# Nanobody substitutions at the surface of a HEPN domain-containing protein

The binder covers a largely helical surface of a HEPN domain-containing protein from Nostocales. Two helical stretches, distant in sequence, present a mix of hydrophobic and charged side chains beside a polar loop. All structures here are computed models, and every effect on binding is a prediction drawn from them.

Target sequence: MAIPFTDREMEKAWSQNLCAYKNSQETSRTNAHRLLLFYAVECGLKAILMKRKGHKRSDSCTDISECQHNINKLLDCLGAGGSLNLPEIFISEVFDTRNNKEERKLNSGQINQMWRYGGKVISIVTQKQKASDEDIENKLLAISKWIMGEIERL

Starting nanobody (VHH) sequence: QVQLVESGGGSVQAGGSLRLSCAASGYSIRYYLMAWFRQAPGKGDERVAVIGGFGFYKNYADSVKGRFTISQDNAKNTVYLQMNSLKPEDTALYYCASESLFSGSPGSYNWGQGTQVTVSS

This is the structural model for those sequences.
């Protein structure tokens, strides 16, 4: 049973989380900082979706319940174009109960779980190209800039 | 060229009020986290107030909470600091700073030159 939030609460959450992410004076970022950025983007995309559809409550917007935390699905619902999409990523392998290595592949809706539980980006799936948490942060910052432009137009 | 220009400083008696302005040029402040800092004689820099995200994000130093209010006017590209109930310990050089919300590099500030505030007993 989902708790309803307003479009203004989503927009405020976007702004406050983004500013809190940037307000840090630490020389290196931790997963706690990265979670602020992830949630800022998620809330900002949801705010735009609600405002465009005229919904004042999140439980009235079926697209929100369908997209959940999946950033790429939220971007698709908003027609943002593929250039902003987050890539699928790998994090470090683990061992299964048979002591075989298990690859862990995450989509755009699982980035928050990775950072919540201490994971880090190893590579991008499509090319197994080496990548870092900072590469994903930079993509989320690009989405945040797009969100700012969209909110100004509303 | 990016510039921040402060104004509105001056001398006031304790209990009085002043309003500082920070006018930005060369960029739009809506894409930035904007802050007021102060440097009092014999003390290090103190960030007294921060604003961003069309005003949704505001933060104040404990020393000024309830007395100072930060605000912004995006159409005028200007940030304000309303200072009420001023105390002699508020005497300082006040200056504004900005940091891009969308840069991955922490601590990339643009700084103003400052405006002096003097509060007499």
């Amino acid at each position: 049973m989902a708790i309803p939030f307003t479009d203004r609460e989503m927009e405020k959450a976007w702004s406050q989380n983004l500013c809190a992410y940037k307000n840090s004076q630490e020389t290196s970022r931790t997963n706690a900082h990265r979670l602020l950025l992830f949630y800022a983007v998620e809330c900002g995309l949801k705010a735009i979706l609600m405002k465009r559809k005229g919904h004042k409550r999140s439980d009235s917007c079926t697209d929100i319940s369908e997209c959940q935390h999946n950033i790429n699905k939220l971007l698709d619902c908003l027609g943002a174009g593929g250039s902003l999409n987050l890539p699928e990523i790998f994090i470090s392998e683990v061992f299964d109960t048979r002591n075989n290595k298990e690859e862990r592949k995450l989509n755009s809706g699982q980035i928050n779980q990775m950072w919540r539980y201490g994971g880090k980006v190893i590579s991008i799936v499509t090319q197994k190209q080496k990548a870092s948490d900072e590469d994903i942060e930079n993509k989320l910052l690009a989405i945040s800039k797009w969100i700012m432009g969209e909110i100004e137009r509303l | 060229q990016v510039q921040l220009v402060e104004s509105g400083g001056g001398s006031v008696q304790a209990g009085g009020s002043l309003r500082l302005s920070c006018a930005a040029s060369g960029y739009s402040i809506r894409y930035y986290l904007m802050a007021w800092f102060r440097q009092a004689p014999g003390k290090g820099d103190e960030r007294v107030a921060v604003i961003g995200g069309f005003g949704f994000y505001k933060n104040y130093a404990d020393s000024v909470k309830g007395r100072f209010t930060i605000s912004q006017d995006n159409a005028k590209n200007t940030v304000y600091l309303q200072m009420n109930s001023l105390k002699p310990e508020d005497t300082a050089l006040y200056y504004c700073a900005s940091e891009s919300l969308f840069s991955g590099s922490p601590g990339s500030y643009n700084w103003g030159q400052g405006t002096q505030v003097t509060v007499s007993s």

Residues are numbered sequentially along each chain, rather than by an antibody scheme. Each mutant is built from and compared with the running best, initially the starting nanobody.

## F54->G and L101->F

F54->G in CDR2 with L101->F in CDR3 gives a predicted loss. In the running best, F54 rests on target M148, and L101 on target L18, C19 and K22. The mutant has no reliable pose. Glycine removes a hydrophobic side chain and phenylalanine may crowd its site, but their effects cannot be separated.

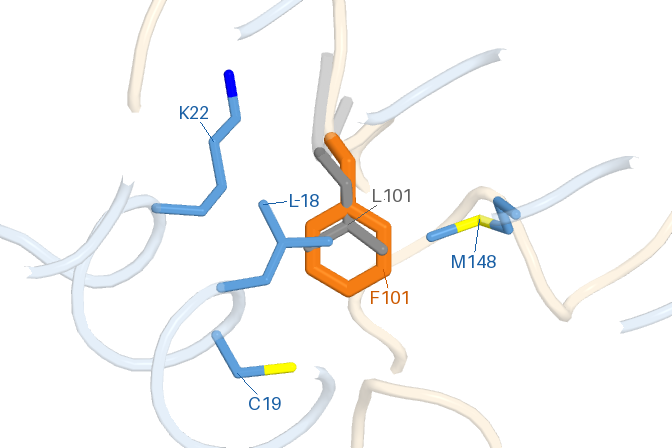
L101->F near target L18, C19, K22 and M148, with the old side chain gray, the new one orange and target residues blue. The close-ups each come from a single predicted structure, whose polar contacts are dashed; some don't hold up in repeat predictions, and the text doesn't count them.

## L33->A, G52->R and Y57->A

Combining L33->A in CDR1 with G52->R and Y57->A in CDR2 is predicted to be strongly deleterious. Binder L33 and Y57 both cover target C19, and Y57 hydrogen-bonds to target N23. No dependable pose emerges. The alanines probably strip away this packing, while arginine adds bulk where G52 only grazes C19.

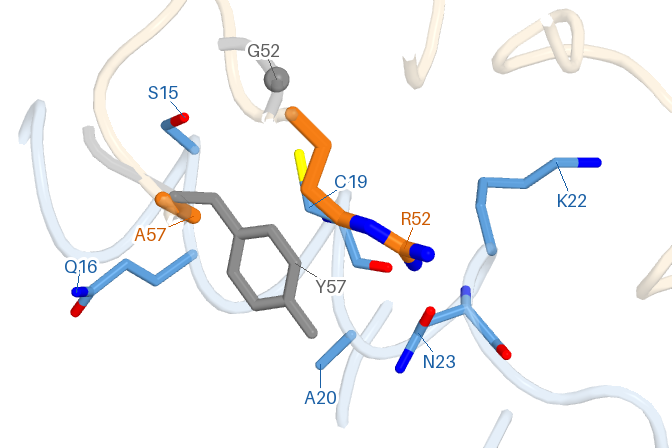
Y57->A and G52->R, overlaid on the earlier pose, near target C19, A20 and N23.

## G52->Y, G53->F and L101->I

G52->Y and G53->F in CDR2, together with L101->I, are predicted to destabilize the complex. Unlike the glycines, both rings pack against target C19, and Y52 hydrogen-bonds to target N23. However, I101 scarcely reaches target L18 and K22, binder L33 loses C19 and N23, and framework R47 loses its bond to N23. The new contacts appear to displace useful ones.

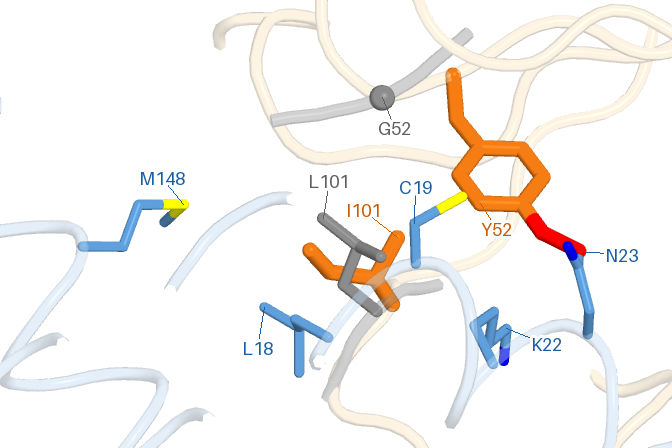
L101->I and G52->Y near target L18, C19, K22 and N23.

## Y57->V and S103->Q

Y57->V with S103->Q in CDR3 produces a large predicted loss, and the pose is uncertain. Valine is probably too short to replace the ring over target C19 and A20. Binder S103 bonds to target K22 through its backbone, so glutamine's effect is less clear.

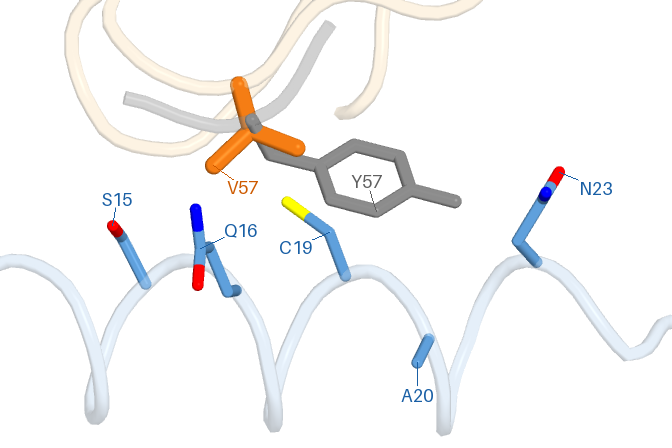
Y57->V near target C19, A20 and N23.

## E99->D, G104->E and P106->D

The CDR3 substitutions E99->D, G104->E and P106->D are predicted to be deleterious. D99 replaces packing on target K22 with a salt bridge. At positions previously making little contact, E104 hydrogen-bonds to target N138 and D106 pairs with target K22 and R29. These contacts do not explain the loss, although desolvating clustered carboxylates may be costly.

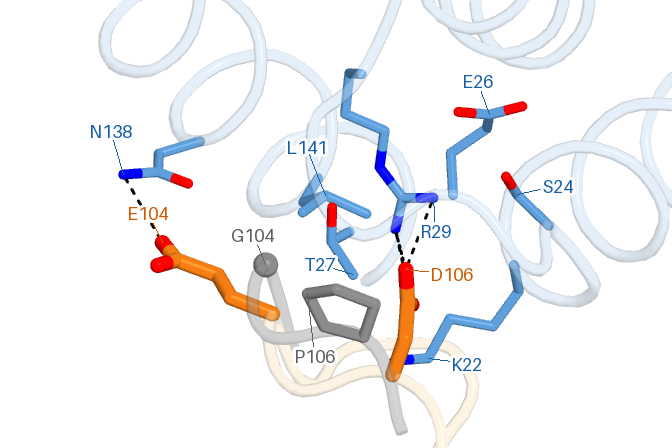
G104->E and P106->D near target K22, R29 and N138.

## L33->I and Y57->L

L33->I with Y57->L is predicted to destabilize the complex severely, leaving no trustworthy pose. The original pair lines the target surface from C19 to N23. Both replacements are hydrophobic, which suggests that shape matters here: isoleucine branches nearer the backbone, and leucine lacks a flat ring.

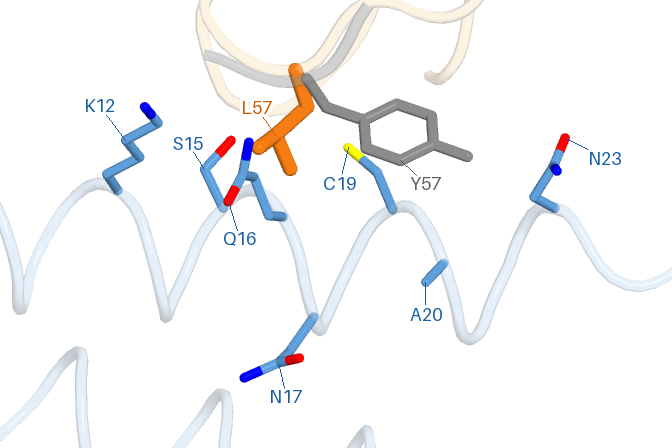
Y57->L, overlaid on the earlier pose, near target C19, A20 and N23.

## L33->F and F102->Y

A large predicted loss follows L33->F with F102->Y in CDR3. Binder F102 sits among target L18, S144, K145 and M148, bridging the two helical stretches. The mutant cannot be placed reliably. Either a buried hydroxyl there or a bulkier residue against target C19 could be responsible.

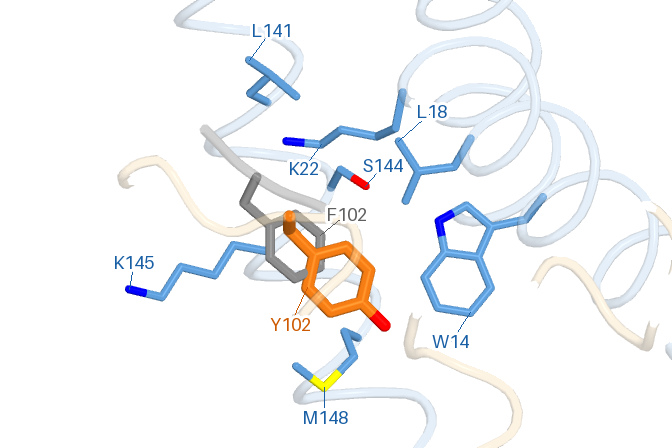
F102->Y near target L18, S144, K145 and M148.

## R30->P and G52->K

R30->P in CDR1 with G52->K is predicted to be highly deleterious, and the pose is unresolved. Proline cannot keep the salt bridge from binder R30 to target E152, and lysine may be hard to accommodate beside target C19.

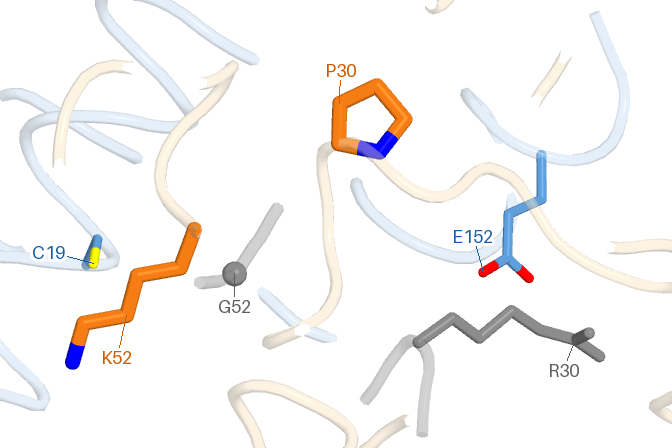
G52->K and R30->P near target C19 and E152.

## F54->L and F56->Y

F54->L with F56->Y, both in CDR2, gives a predicted gain. L54 keeps target M148 and adds E11 and W14. Y56 retains packing on target K12 and the backbone bond to Q16, while extending to E11 and S15. Binder R30 also gains M148. A flexible leucine and a polar-tipped ring may better fit this partly charged edge. The pair is carried forward as the running best.

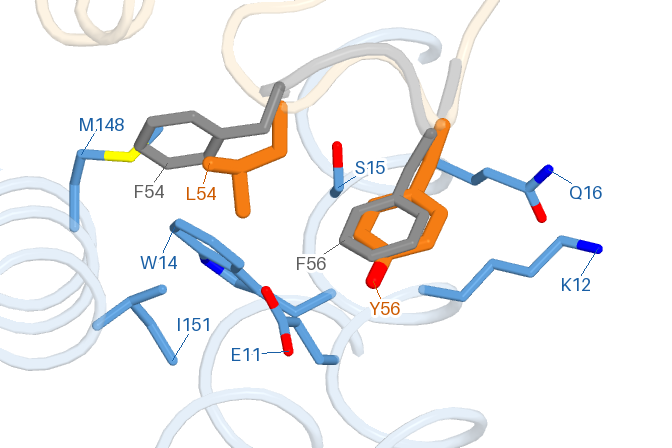
F56->Y and F54->L near target E11, K12, W14, S15 and M148.

## S100->Y and F102->L

In CDR3, S100->Y with F102->L is predicted to destabilize the complex. Y100 loses the backbone bond to target K22, although binder S103 gains a bond to it. L102 keeps phenylalanine's partners but may fill the site less fully. Elsewhere, binder R30 loses packing on target M148 and E152, and binder L54 loses E11.

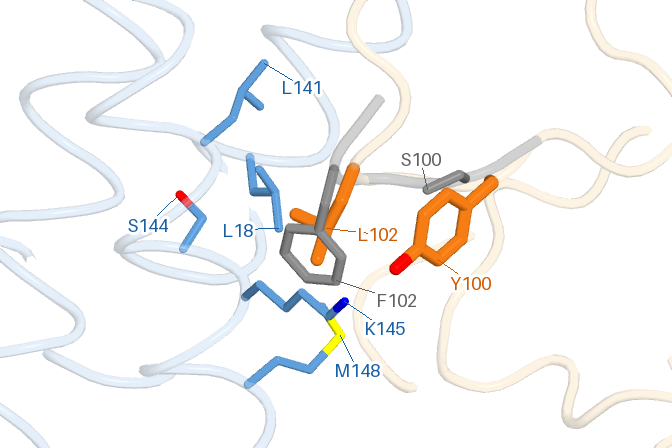
F102->L and S100->Y near target L18, K145 and M148.

## R30->E, L101->E and G104->T

R30->E, L101->E and G104->T together cause a large predicted loss, with no credible pose. Likely reasons are that E30 would repel target E152 and that E101 puts a charge where leucine covers target L18 and C19. The effect of threonine, replacing a barely engaged glycine, is unknown.

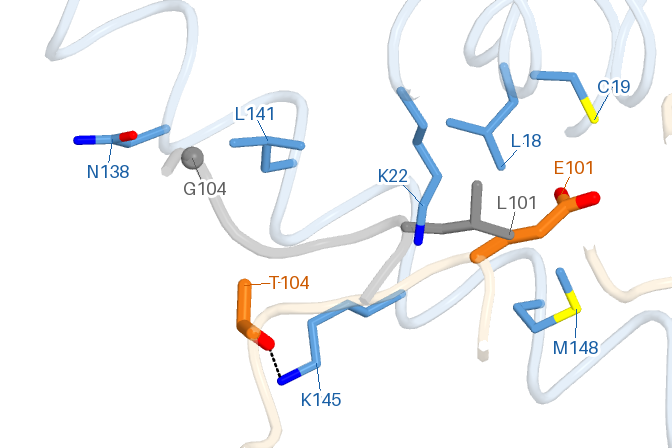
L101->E and G104->T near target L18, C19, K22 and N138.

## Y57->F and S103->T

Y57->F with S103->T is predicted to be neutral, so the running best stands. F57 still covers target C19, A20 and N23 but loses the hydrogen bond to N23. T103 keeps the backbone bond to target K22 and also bonds to it through its side chain. The ring at 57 appears more important than its hydroxyl, though the two changes may offset each other.

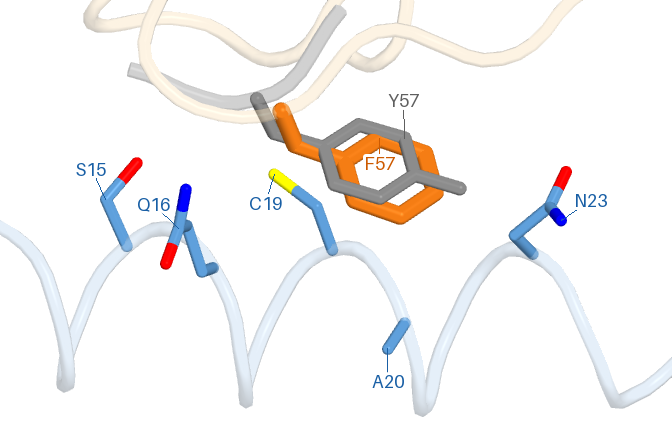
Y57->F near target C19, A20 and N23.

## S100->D, G104->S and P106->I

The CDR3 set S100->D, G104->S and P106->I is predicted to be beneficial. D100 preserves the backbone bond to target K22. Where glycine and proline only brushed the surface, S104 hydrogen-bonds to target E134 and N138 and, through its backbone, R29, while I106 packs on target S28 and R29.

Binder Y56 gains a hydrogen bond to target E11, and the backbones of binder G53 and S105 bond to target S15 and K22, respectively. Binder L54 gives up E11 and W14. A small hydroxyl and a branched nonpolar side chain plausibly anchor CDR3 beside the target loop, though no substitution is isolated. This mutant becomes the running best.

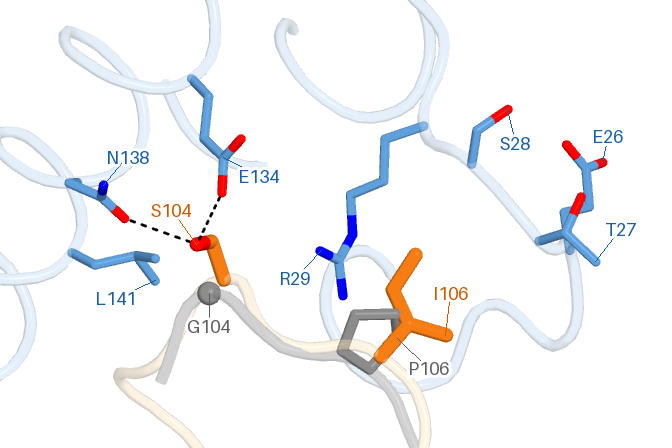
G104->S and P106->I near target S28, R29, E134 and N138.

## G52->F, F102->Q and S105->Y

G52->F with F102->Q and S105->Y in CDR3 is predicted to be strongly destabilizing, and no convincing pose remains. Glutamine puts a polar group where F102 covers target L18 and M148. The added rings may crowd target C19 or disturb the backbone bond from binder S105 to target K22.

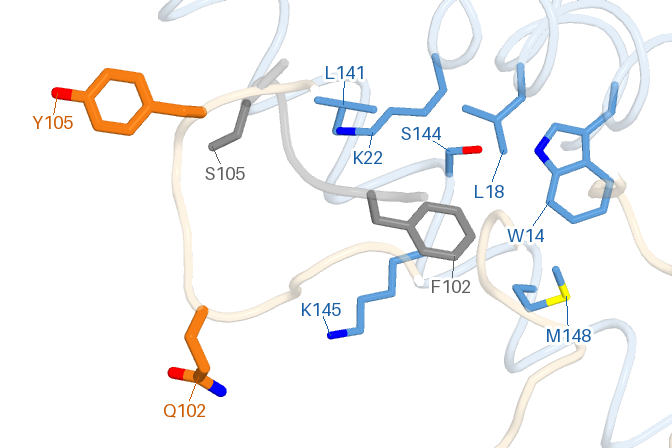
F102->Q and S105->Y, overlaid on the earlier pose, near target L18, K22 and M148.

## G53->L and I106->Y

G53->L with I106->Y yields a large predicted loss. L53 keeps the backbone bond to target S15 and adds packing that includes W14, L18 and M148. Y106 spreads over target E26 to R29 and bonds to the R29 backbone. Binder Y31 loses target K145, but the contacts hardly explain so large a change. Strain from the added bulk is possible.

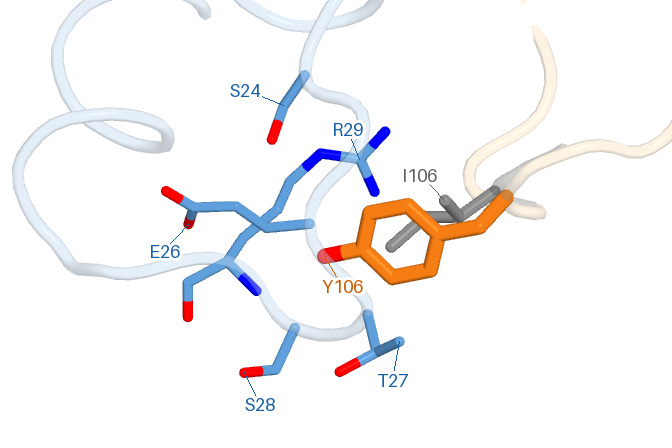
I106->Y near target E26, T27, S28 and R29.

## Y56->F, L101->F and S103->R

Y56->F, L101->F and S103->R are jointly predicted to be strongly deleterious. F56 loses target E11, S15 and the backbone bond to Q16. F101 and R103 keep their predecessors' contacts, though arginine brings positive charge near target K22. Binder Y31 shifts from target K145 and E152 to E11 and W14, and binder R30 loses packing on E152, suggesting a less favorable seating of CDR1.

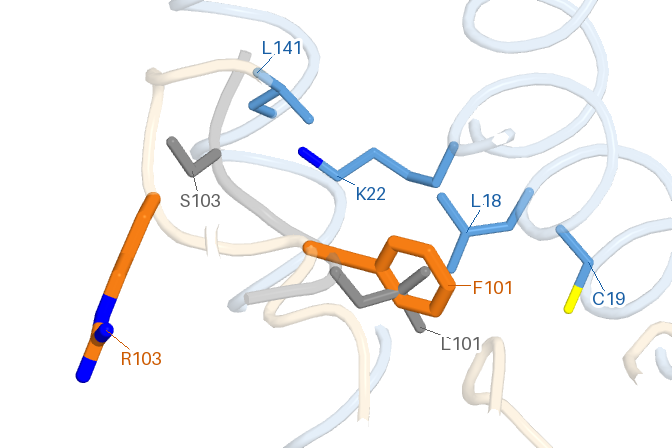
L101->F and S103->R near target L18, C19 and K22.

## The final design

The best design overall carries F54->L, F56->Y, S100->D, G104->S and P106->I. It shows a large predicted gain over the start, with a confidently modeled interface.

Final sequence: QVQLVESGGGSVQAGGSLRLSCAASGYSIRYYLMAWFRQAPGKGDERVAVIGGLGYYKNYADSVKGRFTISQDNAKNTVYLQMNSLKPEDTALYYCASEDLFSSSIGSYNWGQGTQVTVSS

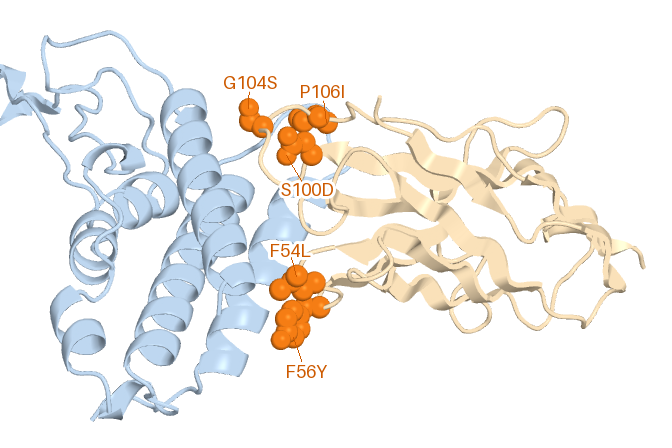
The final complex, with the target pale blue, the binder pale orange and side chains that differ from the start as orange spheres.

## What the predictions favor

Because the substitutions come in groups, these preferences are inferences. The predictions favor a hydrophobic center, with binder L33 and L101 and an aromatic ring at 57 around target C19, and binder F102 and L54 against target M148.

Around this center, they favor binder R30 and Y31 near target E152, Y56 near target E11, and framework R47 at target N23. In CDR3, target K22 is held by E99 and the backbones of D100, S103 and S105. The loop's far end favors a small hydroxyl at 104 for target E134 and N138, and isoleucine at 106 against target S28 and R29.

The models argue against enlarging binder G52 or G53, removing the ring at 57, or replacing L33, L101 or F102, since every mutant that does so shows a predicted loss. Added salt bridges or broader packing do not by themselves ensure a predicted gain.